A leucine near the start of a target helix lay at the centre of this site, with a phenylalanine one turn further on and several glutamates nearby. The target was an outer membrane lipoprotein BamD-like domain-containing protein from Fodinibius, or possibly one domain of it, and the binder was a helical minibinder of 94 residues. All structures, and every gain or loss described here, were computed estimates rather than measurements.

Target sequence: MNNPETTILFLITGLITACGSHEAMPILQKARMKVVNKQYLEAIFTAEKIVEHYPGTAFEESARKIIYLINKHHLDEEYTVTV

Starting binder sequence: GERRLFELIDELEGAKTKKEAHDVMEEIVKEVQKKADSTKDEKEKKRMQREHVRIMAELREIVARSDKVSPEEYMRKLRKGLRKLERFVRKIYA

In silico complex, binder last:
């Protein structure tokens, strides 16, 4: 955190997130609502838009978590069998 | 239903831009979501959804690389992926 390179990377990362927030946030909210409504295929498709169009942002990280959790907890036959 | 999905597959094959292709793929996803929602067997529903996600991920990658390959190679890969999607559609409505 005291390293100039780390500080510059932090500022750039924050700037990219801030610059994209007015377009990415509604998409992320839509993906989350699709999860709440159990529309998992649509949620994944919506989250993948974020991964494609907002790489290197906190929105990408959140979208990838959504995709991972859906696949792991709702689409995986192995998960159903172990319960 | 099934007829709508085949129409959408034809539209995807003819899409001229990445945006147009993604819009059609979104409509395909919506239709398969409806079929999944009406499927009462949970094991069948999960299998259907997992297979659909894999097929669409492949198609999305093909579309994403459309400007990095020749038009002929793009169409060959796209048609191969669409044949997988057609077989999937016939299977879930059988």
């Amino acid at each position: 955190m005291n390293n100039p390179e780390t500080t510059i990377l932090f500022l750039i990362t924050g700037l990219i997130t801030a610059c994209g927030s007015h377009e990415a946030m509604p998409i992320l909210q839509k993906a989350r609502m699709k999860v709440v409504n159990k529309q998992y295929l649509e949620a994944i498709f919506t989250a993948e838009k974020i991964v494609e169009h907002y790489p290197g942002t906190a929105f990408e990280e959140s979208a990838r978590k959504i995709i991972y959790l859906i696949n792991k907890h709702h689409l995986d036959e192995e998960y159903t069998v172990t319960v | 239903g099934e007829r709508r999905l085949f129409e959408l597959i034809d539209e995807l094959e003819g899409a001229k831009t990445k945006k147009e292709a993604h819009d059609v793929m979104e409509e395909i996803v919506k239709e398969v979501q409806k079929k999944a929602d009406s499927t009462k067997d949970e094991k069948e529903k999960k299998r259907m959804q997992r297979e659909h996600v894999r097929i669409m991920a492949e198609l999305r990658e093909i579309v994403a690389r459309s400007d990095k390959v020749s038009p002929e190679e793009y169409m060959r890969k796209l048609r191969k992926g669409l044949r997988k999607l057609e077989r999937f559609v016939r299977k879930i409505y059988a």

That leucine, target Leu41, was enclosed by Val29, Val32 and Gln33 from the binder's second helix and Gln49 and His52 from its third. Binder Met25, Glu26, Val29 and Arg60 lay against target Phe45. Each round altered the template, meaning the best design so far, and every edited position belonged to the binder.

The variant with phenylalanine in place of Gln49 and tyrosine in place of Arg50 was predicted to bind far less avidly than the template. Phe49 kept the contacts with target Leu41 and Leu75 and added Tyr40. Tyr50, however, lacked the arginine's hydrogen bond to the target Leu75 backbone and its salt bridge with Glu77, and binder Arg47 also lost its bridge to that glutamate. The added aromatic packing apparently could not repay these polar losses.

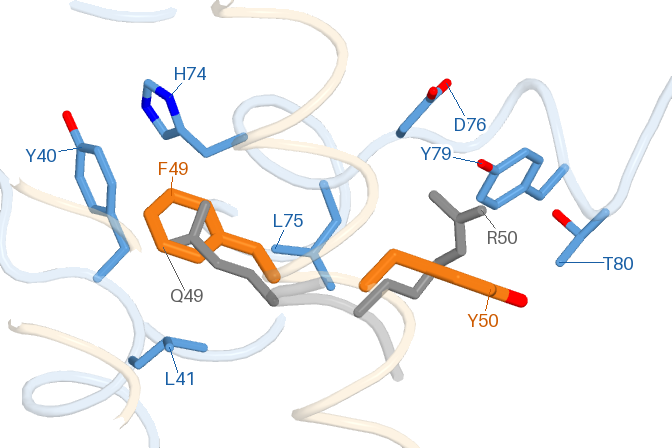
Phe49 and Tyr50 near target Tyr40, Leu41 and Leu75, with old side chains in gray, new ones in orange and target residues in blue. The close-ups each come from a single predicted structure, whose polar contacts are dashed; a bond that most other predictions lack is treated as absent in the text.

After alanine was put in place of Val29, methionine in place of Gln33 and alanine in place of Arg47, the binder was expected to hold on far more loosely. No reliable bound structure emerged. Val29 had covered target Leu41, Glu42 and Phe45, Gln33 had hydrogen-bonded to the backbone from Tyr40 to Glu42, and Arg47 had paired with Glu77. Any of these losses could have mattered.

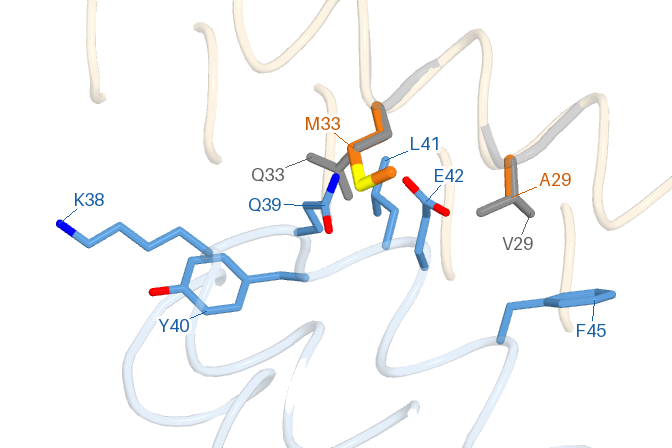
Ala29 and Met33, laid onto the template's pose, beside target Tyr40, Leu41, Glu42 and Phe45.

The next round tried isoleucine in place of His22 and tyrosine in place of Val29, and the predicted effect was a much looser hold. Again the binder could not be placed with confidence. His22 had only grazed the target, whereas Val29 sat against target Leu41 and Phe45, so crowding by the tyrosine ring was the likelier cause.

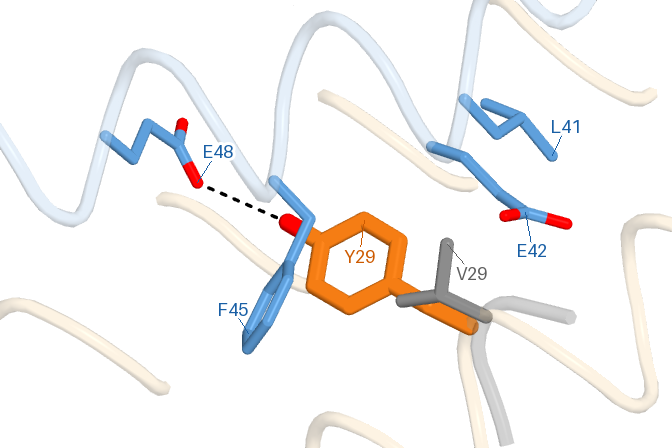
Tyr29 with target Leu41, Glu42, Phe45 and Glu48.

A variant with lysine in place of Glu61, serine in place of Ala64 and glutamine in place of Met75 was predicted to bind more avidly, and it became the template. None of the old residues had made steady contact with the target, and of the new ones only Ser64 brushed target Glu52. The contacts did not explain the gain, although a more positive binder may have suited this acidic patch.

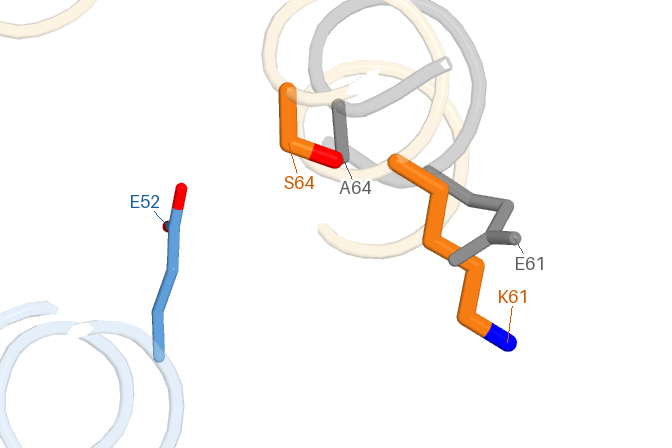
Ser64 and Lys61 with target Glu52.

With tryptophan in place of Gln49 and tyrosine in place of Arg50, the modelled hold was far looser than the template's. The binding arrangement was too uncertain to show new contacts. As in the first round, large rings had replaced flexible chains beside target Leu41 and Leu75, and the arginine that bonded to the Leu75 backbone was gone. Either bulk or the missing bond could have been responsible.

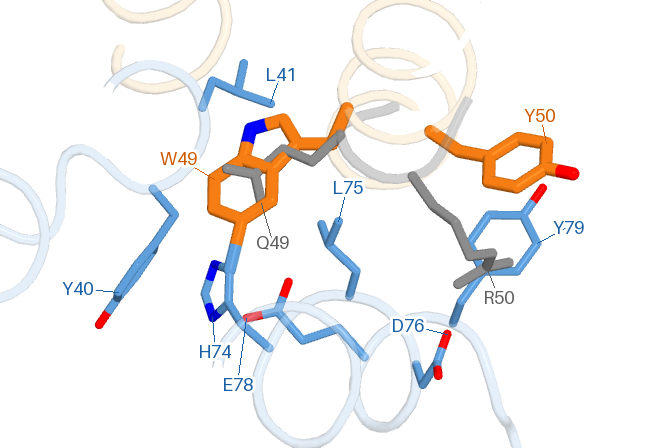
Trp49 and Tyr50 with target Tyr40, Leu41, His74 and Leu75.

Valine in place of Gln33 and lysine in place of Ser64 came next, with a much weaker hold as the computed effect. No dependable complex was obtained. Ser64 had scarcely met the target, but the Gln33 amide had bonded to the target backbone from Tyr40 to Glu42, which a short, nonpolar valine side chain cannot do.

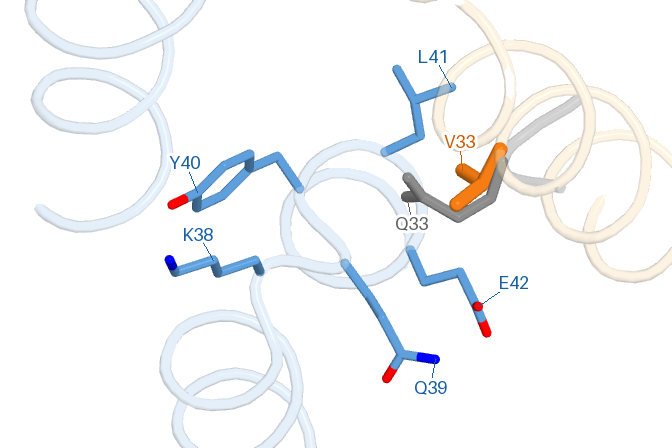
Val33, laid onto the template's pose, beside target Gln39, Tyr40, Leu41 and Glu42.

The variant with valine in place of Glu26, methionine in place of Lys30 and glutamate in place of Gln33 was predicted to bind far less avidly. It too had no trustworthy placement. Binder Glu26 had formed salt bridges with target Lys30 and Lys49, while binder Lys30 had rested on target Glu42. Glu33 preserved glutamine's shape but lacked its hydrogen-bond donor, and together the edits probably set unwelcome negative charge beside Glu42.

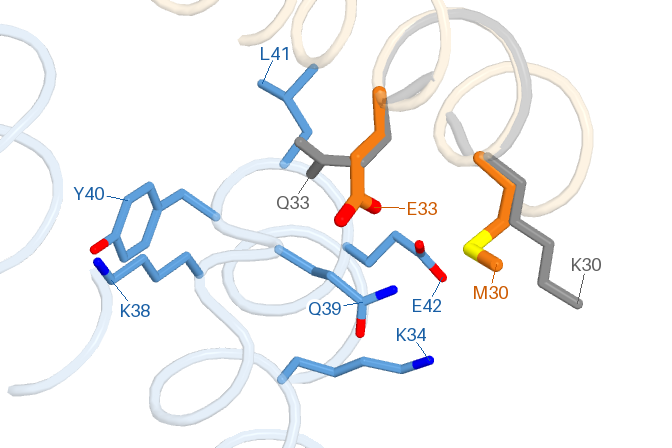
Glu33 and Met30, laid onto the template's pose, near target Gln39, Tyr40, Leu41 and Glu42.

Once alanine stood in place of Lys46 and valine in place of His52, the binder was expected to hold on much more loosely. Val52 still touched target Leu41, but Ala46 only skimmed His74 and Leu75, where the lysine had lain along Leu75 and Glu77. The loss of that long, positive chain was the more visible explanation, though it was not tested alone.

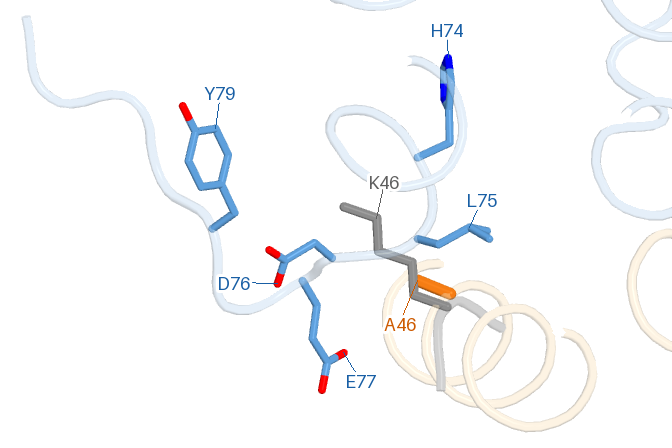
Ala46 with target His74, Leu75 and Glu77.

Another round put serine in place of His22 and methionine in place of Gln49, and the predicted effect was a tighter hold. Ser22, like the histidine, made only glancing contact. Met49 met the same target residues as the glutamine, Leu41 and Leu75, and a flexible, nonpolar chain plausibly suited two leucines better than an amide did. Both edits were carried forward.

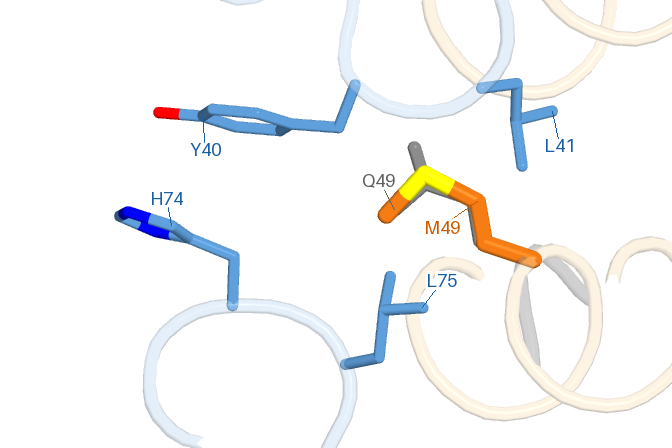
Met49 with target Tyr40, Leu41, His74 and Leu75.

The variant with proline in place of Val53 and arginine in place of Ala57 was predicted to bind less avidly than the template. Arg57 formed a salt bridge with target Glu48, which the alanine had hardly reached, and Pro53 touched Leu41 as well as the valine's partner, Ile44. Yet binder Val32 lost target Leu41, Lys46 lost His74, and Arg47 lost its bridge to Glu77. Proline may have distorted the third helix.

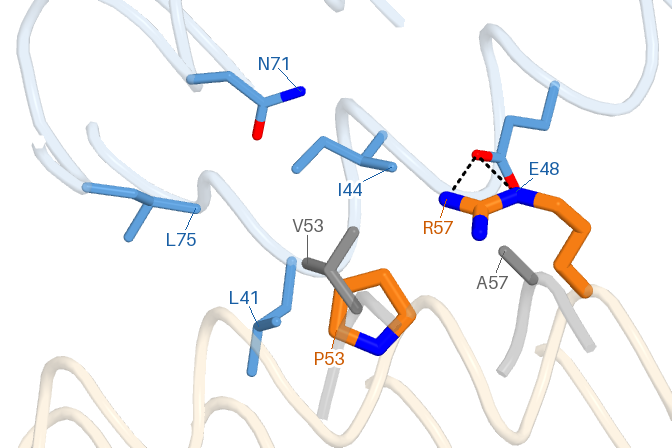
Pro53 and Arg57 with target Leu41, Ile44 and Glu48.

With arginine in place of Ala57 and isoleucine in place of Arg60, the modelled hold was tighter, and this variant became the template. Arg60 had bridged to target Glu48 and Glu52. Now Arg57 paired with Glu48, while Ile60 packed against Phe45, Glu48 and Glu52. Binder Ser22 and Ser64 gained hydrogen bonds to target Lys49 and Glu52 respectively, although Glu26 and Arg47 each lost a salt bridge. Dividing charge pairing and nonpolar packing between two residues seemed to help, and the result pointed to proline as the previous round's liability.

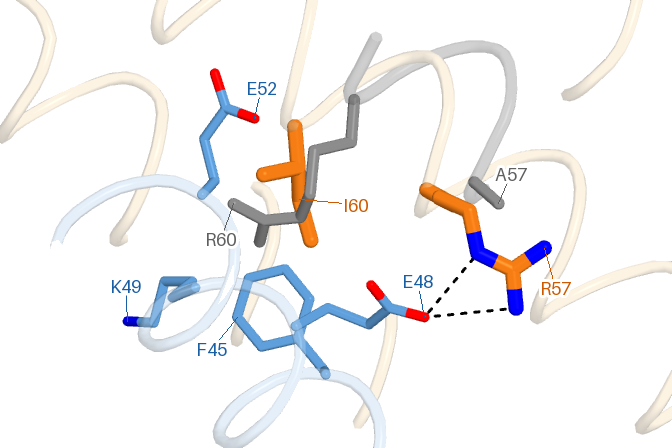
Arg57 and Ile60 with target Phe45, Glu48, Lys49 and Glu52.

Methionine in place of Arg57 and glutamate in place of Lys61 had a much looser hold as their computed effect. Met57 still lay on target Glu48 but could form no salt bridge, and Glu61 lost the lysine's faint contact with Glu52. Binder Glu26 and Arg47 regained their bridges, but Ile60 no longer packed against target Glu52. These glutamates appeared to favor positive charge opposite them.

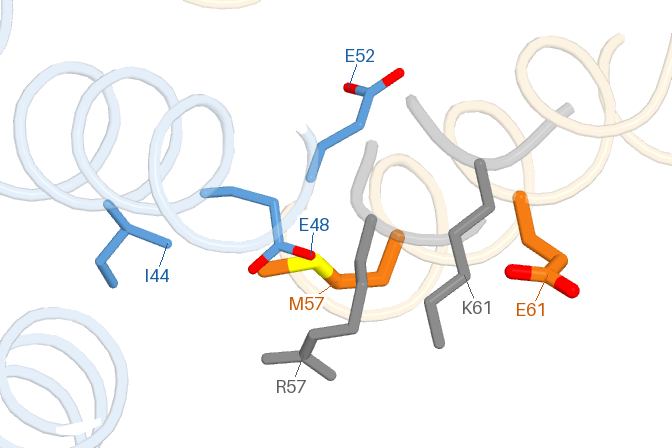
Met57 and Glu61 with target Ile44, Glu48 and Glu52.

The variant with proline in place of Met49 and valine in place of Ile60 was predicted to bind far less avidly. It yielded no convincing complex. Proline removed the chain spanning target Leu41 and Leu75 and probably disturbed the helix, while valine offered less surface for covering Phe45.

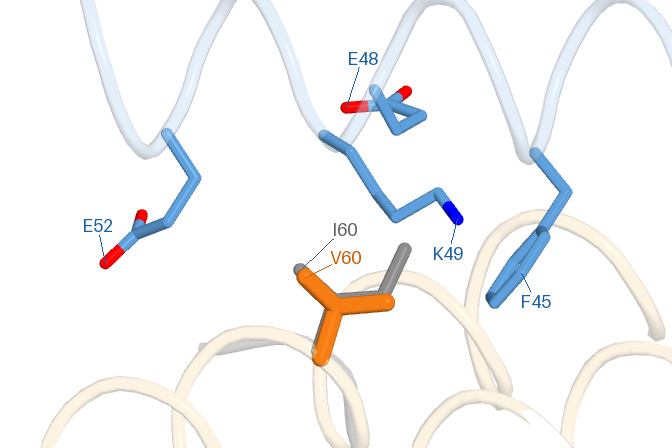
Val60 with target Phe45, Glu48, Lys49 and Glu52.

After phenylalanine was put in place of Lys46, alanine in place of Arg50 and leucine in place of Ile60, the binder was expected to hold on more loosely. Phe46 kept the lysine's partners and added target Thr80, but Ala50 gave up the backbone bond to Leu75 and most of the packing there. Leu60 shifted from target Glu52 to Lys49, and binder Ser22 and Ser64 lost their hydrogen bonds to Lys49 and Glu52. Once more, lost polar bonds seemed to outweigh extra aromatic contact.

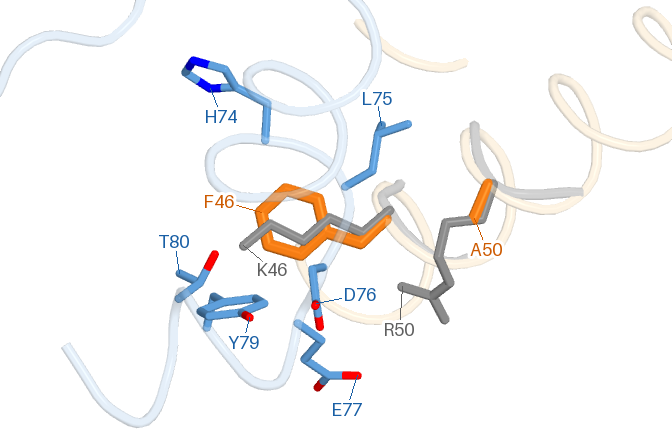
Phe46 and Ala50 with target His74, Leu75, Glu77 and Thr80.

A further round combined arginine in place of Lys30, alanine in place of Lys43 and phenylalanine in place of Lys46, and the predicted effect was a looser hold. Arg30 added a salt bridge with target Glu42, but Ala43 lost Glu77, and Phe46 no longer reached Leu75. Removing both lysines from beside Glu77 may have cost more than the new bridge supplied.

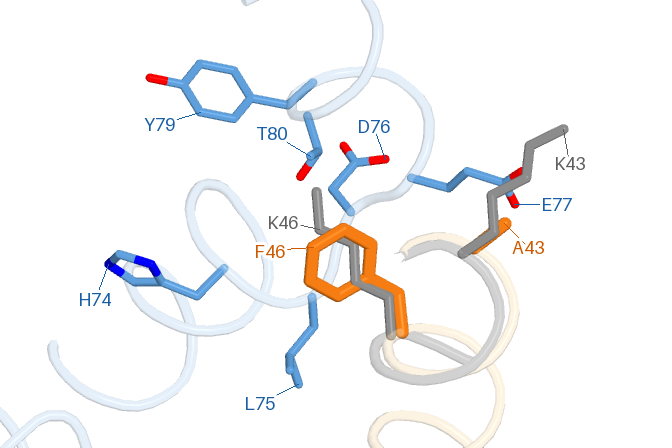
Ala43 and Phe46 with target His74, Leu75 and Glu77.

The variant with glutamate in place of Ser22, isoleucine in place of Met49 and tryptophan in place of His52 was predicted to bind far less avidly. Glu22 hydrogen-bonded to target His53 instead of Lys49, and Trp52 still met Leu41. The shorter, branched Ile49 kept Leu41 but missed Leu75, and binder Lys46 lost Leu75 and Glu77, suggesting that this side of the interface had come loose.

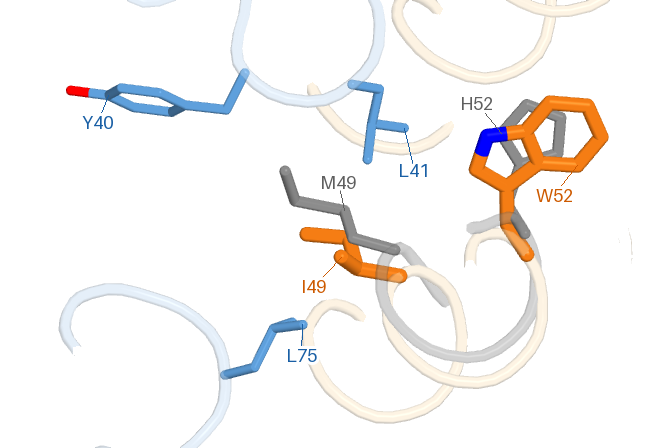
Ile49 and Trp52 with target Tyr40, Leu41 and Leu75.

The best design overall came from the eleventh round and carried Ser22, Met49, Arg57, Ile60, Lys61, Ser64 and Gln75. It was predicted to bind far better than the starting design, through a confidently modelled interface.

Final binder sequence: GERRLFELIDELEGAKTKKEASDVMEEIVKEVQKKADSTKDEKEKKRMMREHVRIMRELIKIVSRSDKVSPEEYQRKLRKGLRKLERFVRKIYA

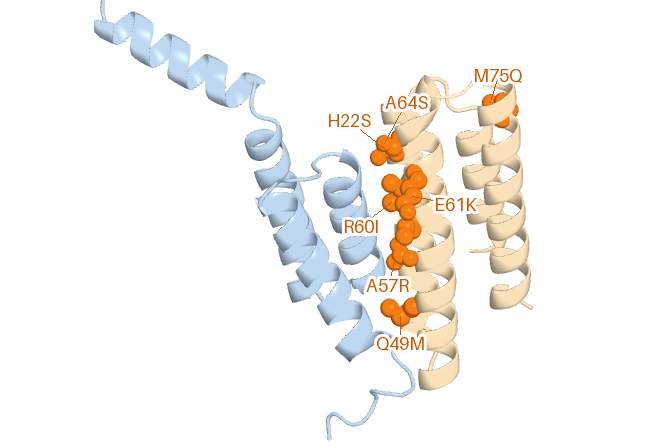
The whole final complex, with the target in pale blue, the binder in pale orange and side chains that differ from the start as orange spheres.

Because the edits always came in groups, preferences at single positions remained inferences. The predictions favored close, mostly nonpolar cover for target Leu41 and Phe45, supplied by binder Met25, Val29, Val32, His52 and Ile60, with a flexible methionine at 49 reaching from Leu41 to Leu75. They favored side chains that hydrogen-bond to the target backbone: Gln33 at Tyr40 and Leu41, and Arg50 at Leu75. Around the target's glutamates they favored positive charge, with binder Lys43 and Lys46 by Glu77, Arg57 on Glu48, and Lys61 and Arg65 toward Glu52. Small serines at 22 and 64 provided hydrogen bonds at the rim. The predictions disfavored variants with aromatic rings at binder positions 29, 46, 49 or 50, proline in the third helix, a replacement for Gln33, or less positive charge facing the target's glutamates.